How does a binder grip a surface where greasy side chains lie among positive charges? That is the problem at this site on the protein component of ribonuclease P from Actinomycetes. Its arginines and lysine are costly to bury without partners, while the phenylalanine, valine and isoleucine between them offer nonpolar contact.

The target sequence: MLAPSQRIGHSRDFTRAVRHGRRVRRGHLVAHIAPADEMTRCGFIVSKAVGNSVIRHRVTRRLRALCHDQYADLPPSSLVVLRALPSAGAASFDALRADLRQIAGTVRTR

The starting nanobody: QVQLVESGGGLVQAGGSLRLSCAASGSIEDAIMMGWYRQAPGKQRELVAAIIGNGSINYADSVKGRFTLSRDNAKNTVYLQMNSLKPEDTAVYYCNVLFENDYWGQGTQVTVSS

Co-folded model of the target and the binder:
Amino acid sequence: MLAPSQRIGHSRDFTRAVRHGRRVRRGHLVAHIAPADEMTRCGFIVSKAVGNSVIRHRVTRRLRALCHDQYADLPPSSLVVLRALPSAGAASFDALRADLRQIAGTVRTR
Amino acid sequence: QVQLVESGGGLVQAGGSLRLSCAASGSIEDAIMMGWYRQAPGKQRELVAAIIGNGSINYADSVKGRFTLSRDNAKNTVYLQMNSLKPEDTAVYYCNVLFENDYWGQGTQVTVSS
């Protein structure tokens, strides 16, 4: 589970990452990545296109768990907003895990 | 493609109110972000207010407490309620909806006279 200090807490940071951040798409996920002042912070966008409220809550929980498990592999001092594509609602946990690993790998080589 | 049509602009005395509407030609339910930007003559286009896909709303500091952003997904419409208007709010106001592509309206003039 992500600590409160590891989550994006301000809507202006979401806006900055989404509007101006580097965009990396893999599988069922898009990452929006922008610089942060201190530690890396994660945020999540799961729209109604993903599914009903039950499905959206489940996808959000899975992405939080994945960010926690892969936290050391994320870019340092960054805002990382993970946006679920509509197909994420039907994706397995392992598929989402692989997507985030591919995103982290792409960001680290660039 | 999504077309955006703004309405509700006009001339208003300082301290007055206006409500801007932005009607989209298609669903805005899954937009990454939607809201309003403005551009005064000789100035850069700046964010006024935006709803992010997670539901949070970002307001420019200069409009906090005076402007309220809302949406009606059933009508594919975004609203900006502007209260306590000041001459420095004078600008062309642009509706913006971001999907994978960026969509902009043609703009609506708001003029606040003293």

All structures and binding effects here are computed rather than measured. Residues are numbered sequentially along each chain, without an antibody numbering scheme.

At the start, the nanobody's CDR1 reaches target Val18, Lys48 and Ala49, and CDR2 lies against Ser11, Phe14 and Ile45. CDR3 and the framework meet several of the target's arginines. Each candidate carries mutations in the nanobody and is compared with the parent sequence, meaning the best design up to that point.

What does p.Ser56Arg do in CDR2? Predicted affinity is higher. Serine only grazes target Ser11, whereas arginine hydrogen bonds to the backbone of Ile8 and Gly9 and rests against Phe14. Binder Asn54 also gains a hydrogen bond to the target's Phe44 backbone, though binder Ile52 loses Thr15. Reaching exposed backbone seems to outweigh adding positive charge near a basic surface. Arg56 joins the parent sequence.

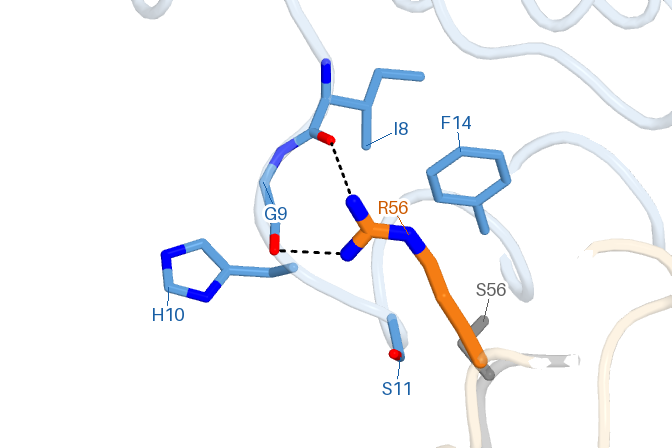
The p.Ser56Arg site with target Ile8, Gly9, Ser11 and Phe14, showing the old side chain in gray, the new one in orange and the target in blue. Dashes in these pictures mark polar contacts in a single prediction; the text goes by what most predictions agree on, which may be fewer bonds.

How does the CDR2 pair p.Gly53His + p.Arg56Asp fare? It lowers predicted affinity. Histidine adds contact with target Phe14 and Ile45 and a hydrogen bond to the Phe44 backbone. Aspartate, however, gives up arginine's interactions and only brushes Ser11, and binder Ile52 loses target Ile45. Either mutation could be responsible, and neither is kept.

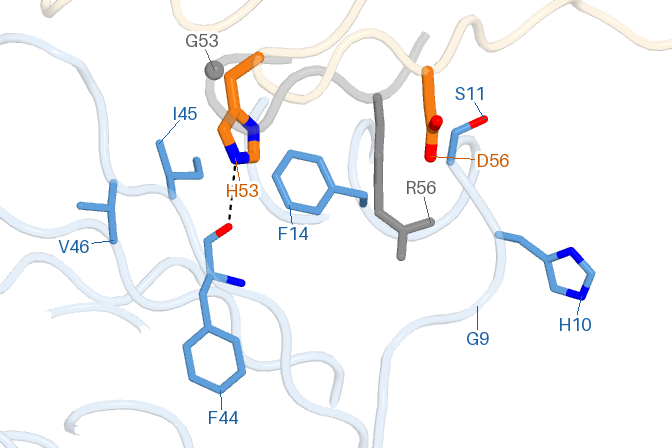
The p.Gly53His + p.Arg56Asp sites beside target Ser11, Phe14, Phe44 and Ile45.

What happens with p.Glu29Leu in CDR1? Predicted affinity rises. Glutamate lay against target Lys48 without forming a salt bridge. With leucine, the residue's backbone hydrogen bonds to target Ser47, and neighboring Asp30 reaches target Pro86. Since the new bond comes from the main chain, the benefit probably lies in how the loop settles. Leu29 is carried forward.

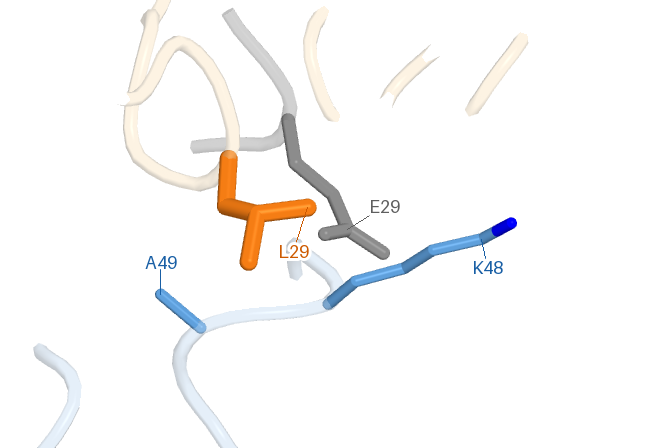
The p.Glu29Leu site near target Lys48 and Ala49.

Does p.Leu29Met change the picture? It does, with lower predicted affinity. Methionine touches target Lys48 and Ala49, but the backbone bond to Ser47 disappears. Nonpolar character alone is apparently not enough, and leucine stays.

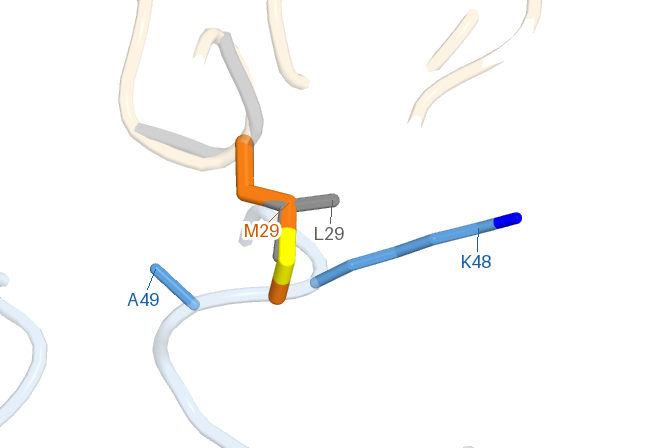
Target Lys48 and Ala49 alongside p.Leu29Met.

What about p.Asn54Phe in CDR2? Predicted affinity falls sharply. Asparagine hydrogen bonds to the target's Phe44 backbone and touches Ile45, while phenylalanine lies against Ser47 and Lys48 instead. Its ring cannot replace the amide's bond, which likely helps position the loop. Binder Asp30 and Asn58 also lose their contacts with target Pro86 and Arg12, respectively.

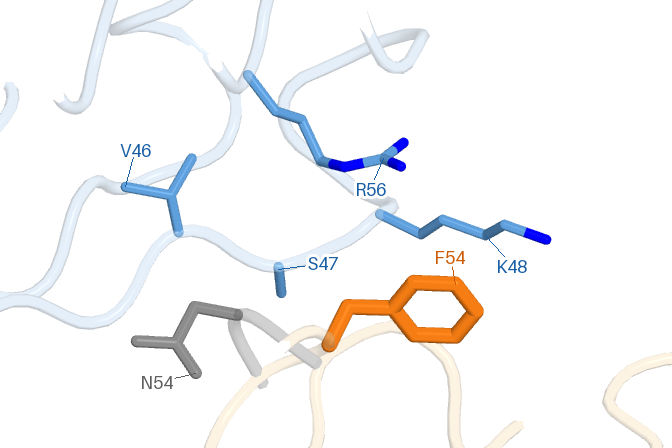
The p.Asn54Phe site with target Val46, Ser47 and Lys48, the earlier binder overlaid on the new pose.

How does CDR3 respond to p.Leu98Val? The candidate has much lower predicted affinity. Both residues only skim target Val18, Arg19 and Arg23, so their own contacts explain little. Some contacts appear elsewhere, but binder Glu100 loses its salt bridge to Arg23 and Leu29 its bond to Ser47. Leucine may help hold the surrounding interface in shape.

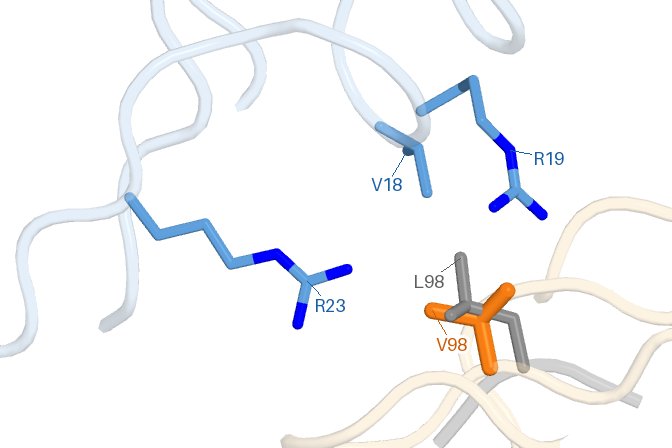
The p.Leu98Val site facing target Val18, Arg19 and Arg23.

And p.Leu29Glu + p.Leu98Ala, spanning CDR1 and CDR3? Together they bring a large drop in predicted affinity. Restoring glutamate removes the backbone bond to target Ser47, and binder Asp30 loses Pro86. Alanine keeps only a faint contact with target Arg19. Because this also reverses an earlier gain, alanine's share of the drop is unknown.

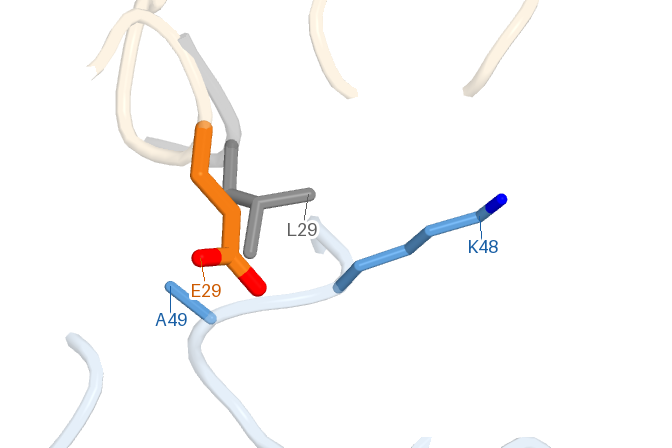
The p.Leu29Glu mutation beside target Lys48 and Ala49.

What follows from p.Glu100Tyr in CDR3? Predicted affinity is far lower. In the parent sequence, glutamate forms salt bridges with target Arg23 and Arg83, and its backbone also bonds to Arg23. The tyrosine candidate yields no reliable pose, so its contacts are unknown, but losing a charge between two arginines is a plausible cause.

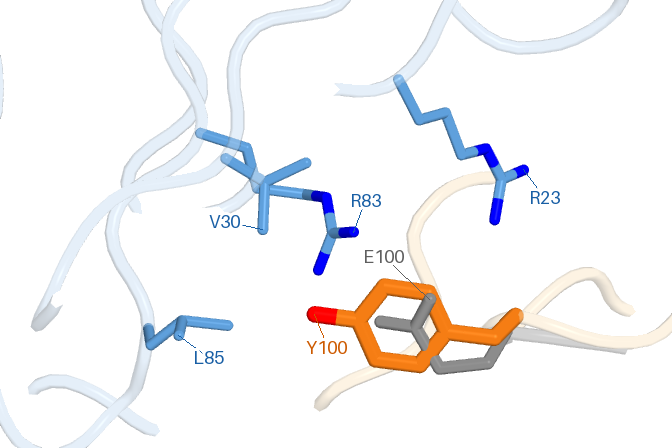
The p.Glu100Tyr variant placed on the earlier pose, near target Arg23, Val30, Arg83 and Leu85.

Is the result any different for p.Leu98Glu? Here too, predicted affinity drops steeply. Leucine's light contacts with target Val18, Arg19 and Arg23 give way to a complex that cannot be modelled with confidence. Nearby arginines evidently do not guarantee a place for an acid, and leucine's shape may matter more.

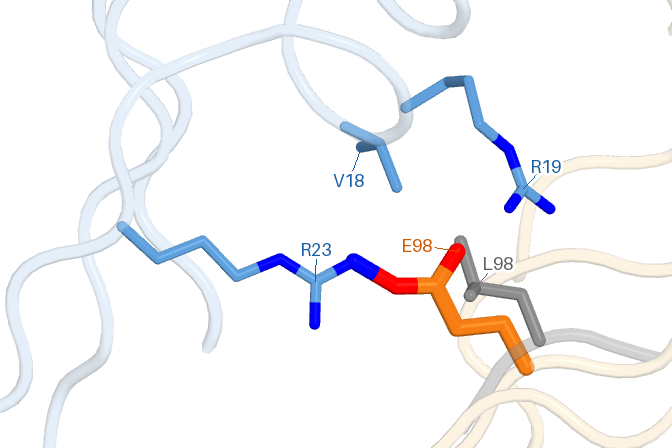
Target Val18, Arg19 and Arg23 around p.Leu98Glu.

Where does p.Asn58Glu in CDR2 lead? To lower predicted affinity. Like asparagine, glutamate touches target Ser11 and Arg12 and hydrogen bonds to Thr15. Farther away, binder Leu29 trades its Ser47 bond for contact with Lys48, and Asp30 loses Pro86. The longer side chain may shift the whole nanobody a little.

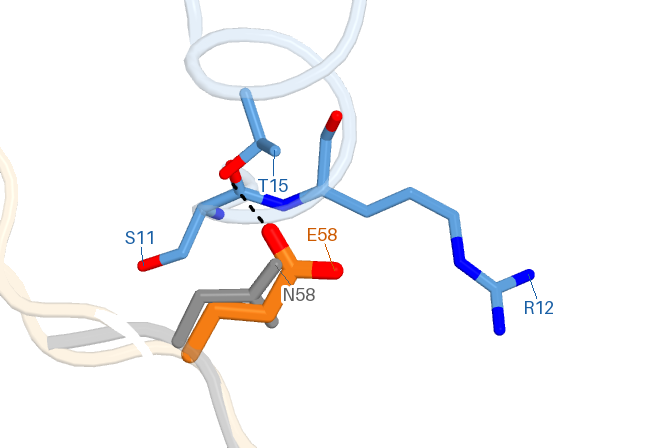
The p.Asn58Glu site with target Ser11, Arg12 and Thr15.

What is the effect of p.Gly53Tyr? Predicted affinity is much lower. Glycine sits close to target Ile45, Val46 and Ser47 with hardly any contact, and the tyrosine version has no trustworthy placement. A large ring may simply not fit this turn of CDR2.

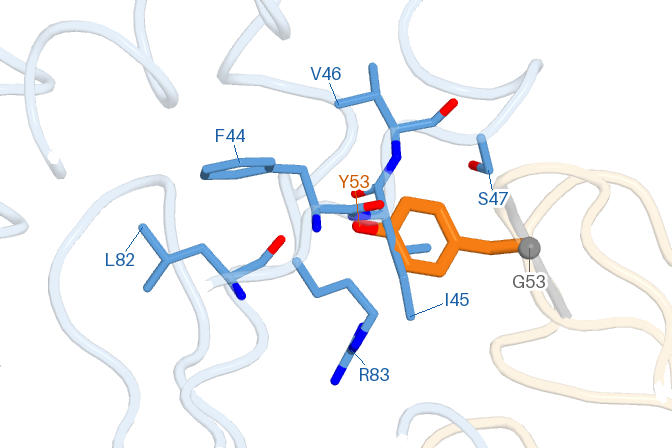
The p.Gly53Tyr variant overlaid on the earlier pose, with target Phe44, Ile45, Val46 and Ser47.

How does p.Glu100Gln compare with the parent sequence? It loses a great deal of predicted affinity. Glutamine is nearly the same size as glutamate, yet it only grazes target Arg23, and both salt bridges and the backbone bond are gone. This close substitution points to the negative charge as the important feature.

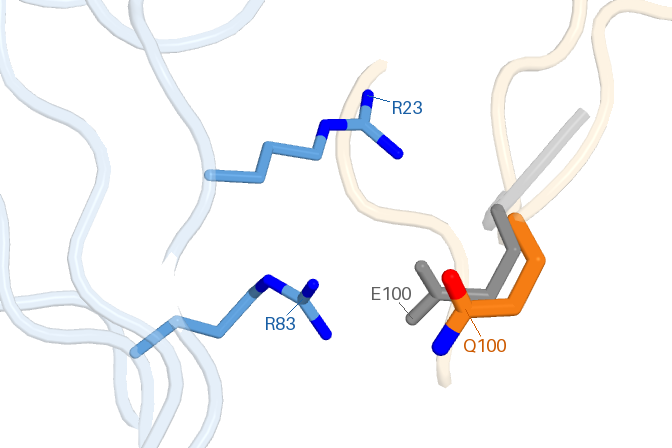
The p.Glu100Gln site beside target Arg23 and Arg83.

What does p.Asp102Tyr bring to CDR3? A steep decline in predicted affinity. Aspartate forms a salt bridge with target Arg19, whereas tyrosine leaves the pose uncertain. Lost charge, added bulk or both could be at work.

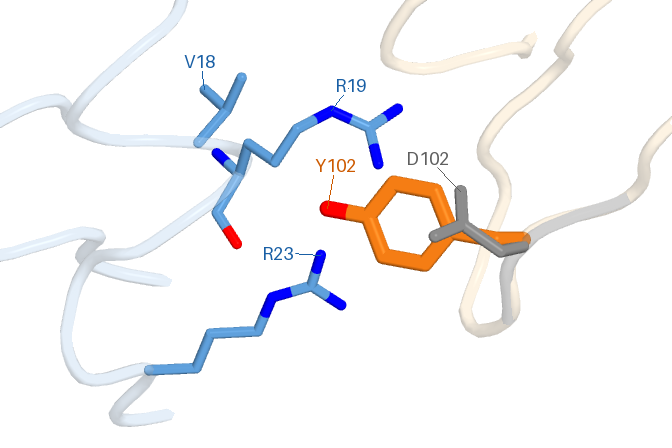
The p.Asp102Tyr variant set on the earlier pose, near target Val18, Arg19 and Arg23.

What if the charge is reversed with p.Glu100Lys? Predicted affinity is far below that of the parent sequence, and no dependable pose emerges. Lysine cannot replace glutamate's salt bridges to target Arg23 and Arg83 and would be expected to repel both. This agrees with the tyrosine and glutamine results.

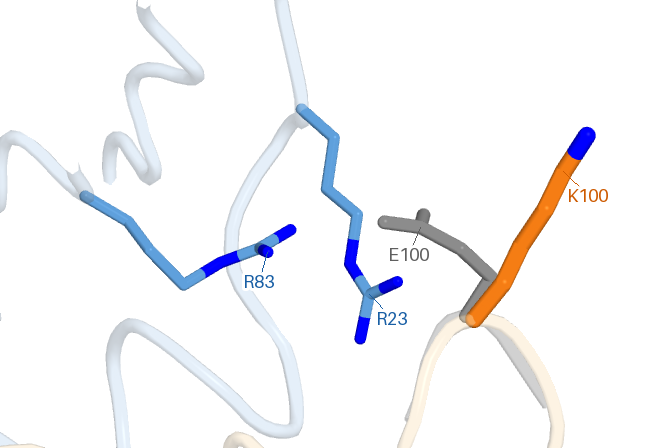
The p.Glu100Lys variant superimposed on the earlier pose, with target Arg23 and Arg83.

How does p.Ile52Asn play out in CDR2? Predicted affinity decreases greatly. Isoleucine nestles against target Ser11, Phe14 and Ile45, while the asparagine candidate cannot be placed reliably. A polar amide is probably a poor match for this largely hydrophobic patch.

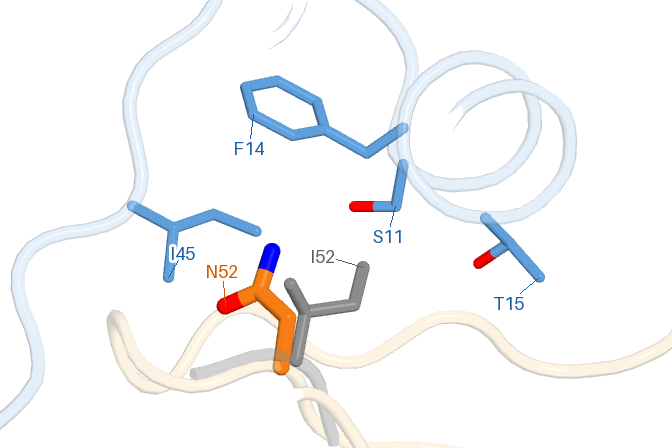
The p.Ile52Asn site among target Ser11, Phe14, Thr15 and Ile45.

What comes of p.Leu29Phe + p.Ile52Val? The pair has much lower predicted affinity. Phenylalanine, like methionine, touches target Lys48 and Ala49 and lacks the Ser47 bond. Valine, one carbon shorter than isoleucine, keeps target Ile45 but loses Ser11 and Phe14. Both changes look costly, though their effects cannot be separated.

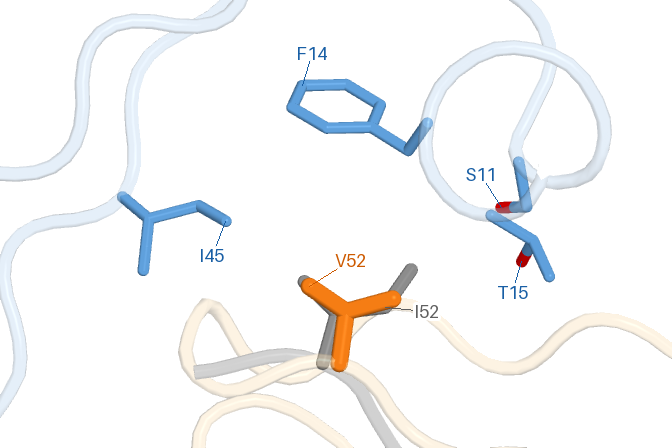
The p.Ile52Val mutation with target Ser11, Phe14, Thr15 and Ile45.

What about p.Gly53Thr? Predicted affinity is again far lower. Threonine makes firmer contact with target Ile45 and Ser47 than glycine does, but CDR1 loses its hold on Ser47, Ala49 and Pro86. Together with the histidine and tyrosine candidates, this suggests that a side chain here crowds the interface or disturbs a turn that needs glycine.

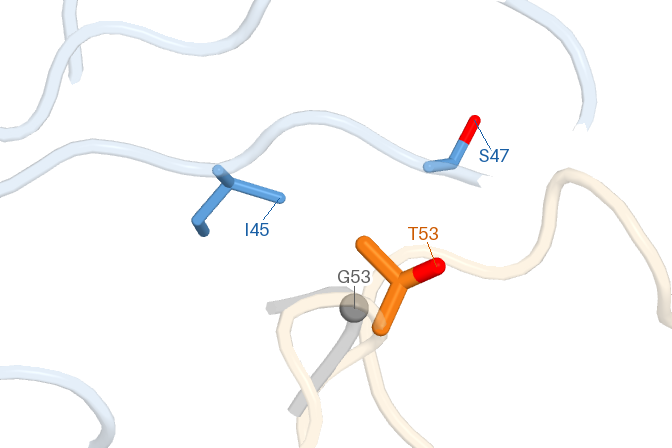
Target Ile45 and Ser47 next to p.Gly53Thr.

How do p.Ile32Trp + p.Asn54Ile behave together? They reduce predicted affinity sharply and leave the binding mode unresolved. In the parent sequence, Ile32 of CDR1 touches target Val18 and Arg83, and Asn54 bonds to the Phe44 backbone. Tryptophan may be too large, and isoleucine cannot supply that side-chain bond, but neither is tested alone.

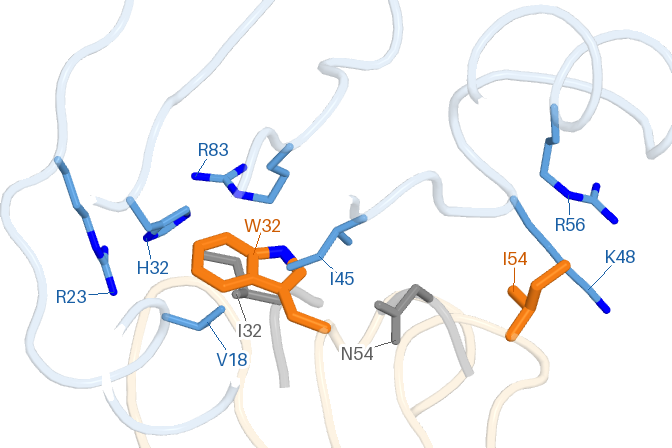
The p.Ile32Trp + p.Asn54Ile sites with target Val18, Ile45, Lys48 and Arg83.

What results from p.Asn58Asp + p.Asn101Lys, in CDR2 and CDR3? Predicted affinity is higher. Aspartate keeps asparagine's contacts with target Ser11, Arg12 and Thr15, and position 101 has no stable target contact before or after. Elsewhere, binder Met33 gains Val18, Tyr37 closes against Arg19, and Asp61 regains its salt bridge to Arg12. An acid shorter than glutamate may suit the space beside Arg12, but credit cannot be assigned to either mutation. Both are kept.

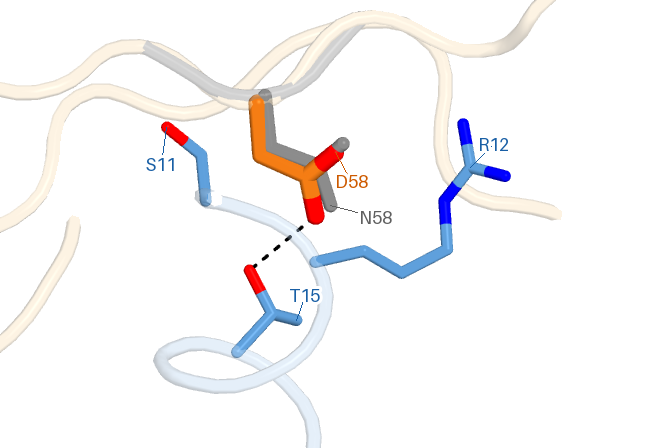
The p.Asn58Asp site with target Ser11, Arg12 and Thr15.

That candidate is the best overall. It carries p.Glu29Leu + p.Ser56Arg + p.Asn58Asp + p.Asn101Lys, with a confidently modelled interface and far higher predicted affinity than the starting nanobody.

The final sequence: QVQLVESGGGLVQAGGSLRLSCAASGSILDAIMMGWYRQAPGKQRELVAAIIGNGRIDYADSVKGRFTLSRDNAKNTVYLQMNSLKPEDTAVYYCNVLFEKDYWGQGTQVTVSS

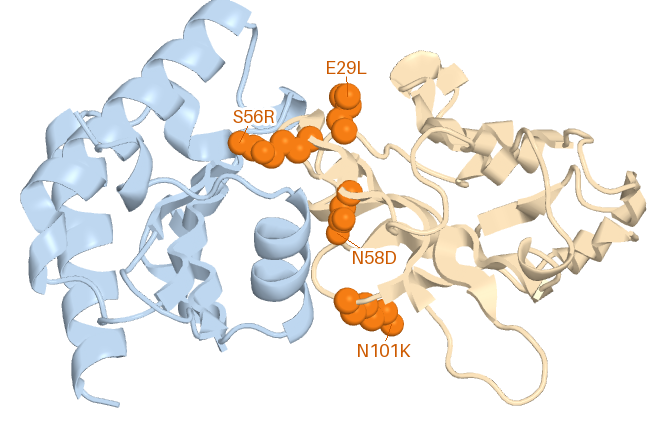
The final complex, with the target in pale blue, the nanobody in pale orange and side chains that differ from the start as orange spheres.

So what does this target want from a binder? The predictions favor a CDR2 with hydrophobic Ile52 against target Phe14 and Ile45, no side chain at Gly53, and Asn54 and Arg56 hydrogen bonding to target backbone. At binder position 58, they favor a short polar or acidic residue beside target Arg12 and Thr15. Binder Ile32 and Met33 cover target Val18, while Asp102, supported by Tyr37 and Asn96, pairs with target Arg19.

They also favor leucine at binder positions 29 and 98 and glutamate at 100. Leu29 and Glu100 show no steady contacts in the final model, so their case rests on the earlier comparisons. The changes to avoid are removing the acids at 100 and 102, shrinking or adding polarity at 52 and 98, and introducing bulk at 53 and 54. Negative charge is favored at particular spots, but an arginine nearby is not reason enough to add it.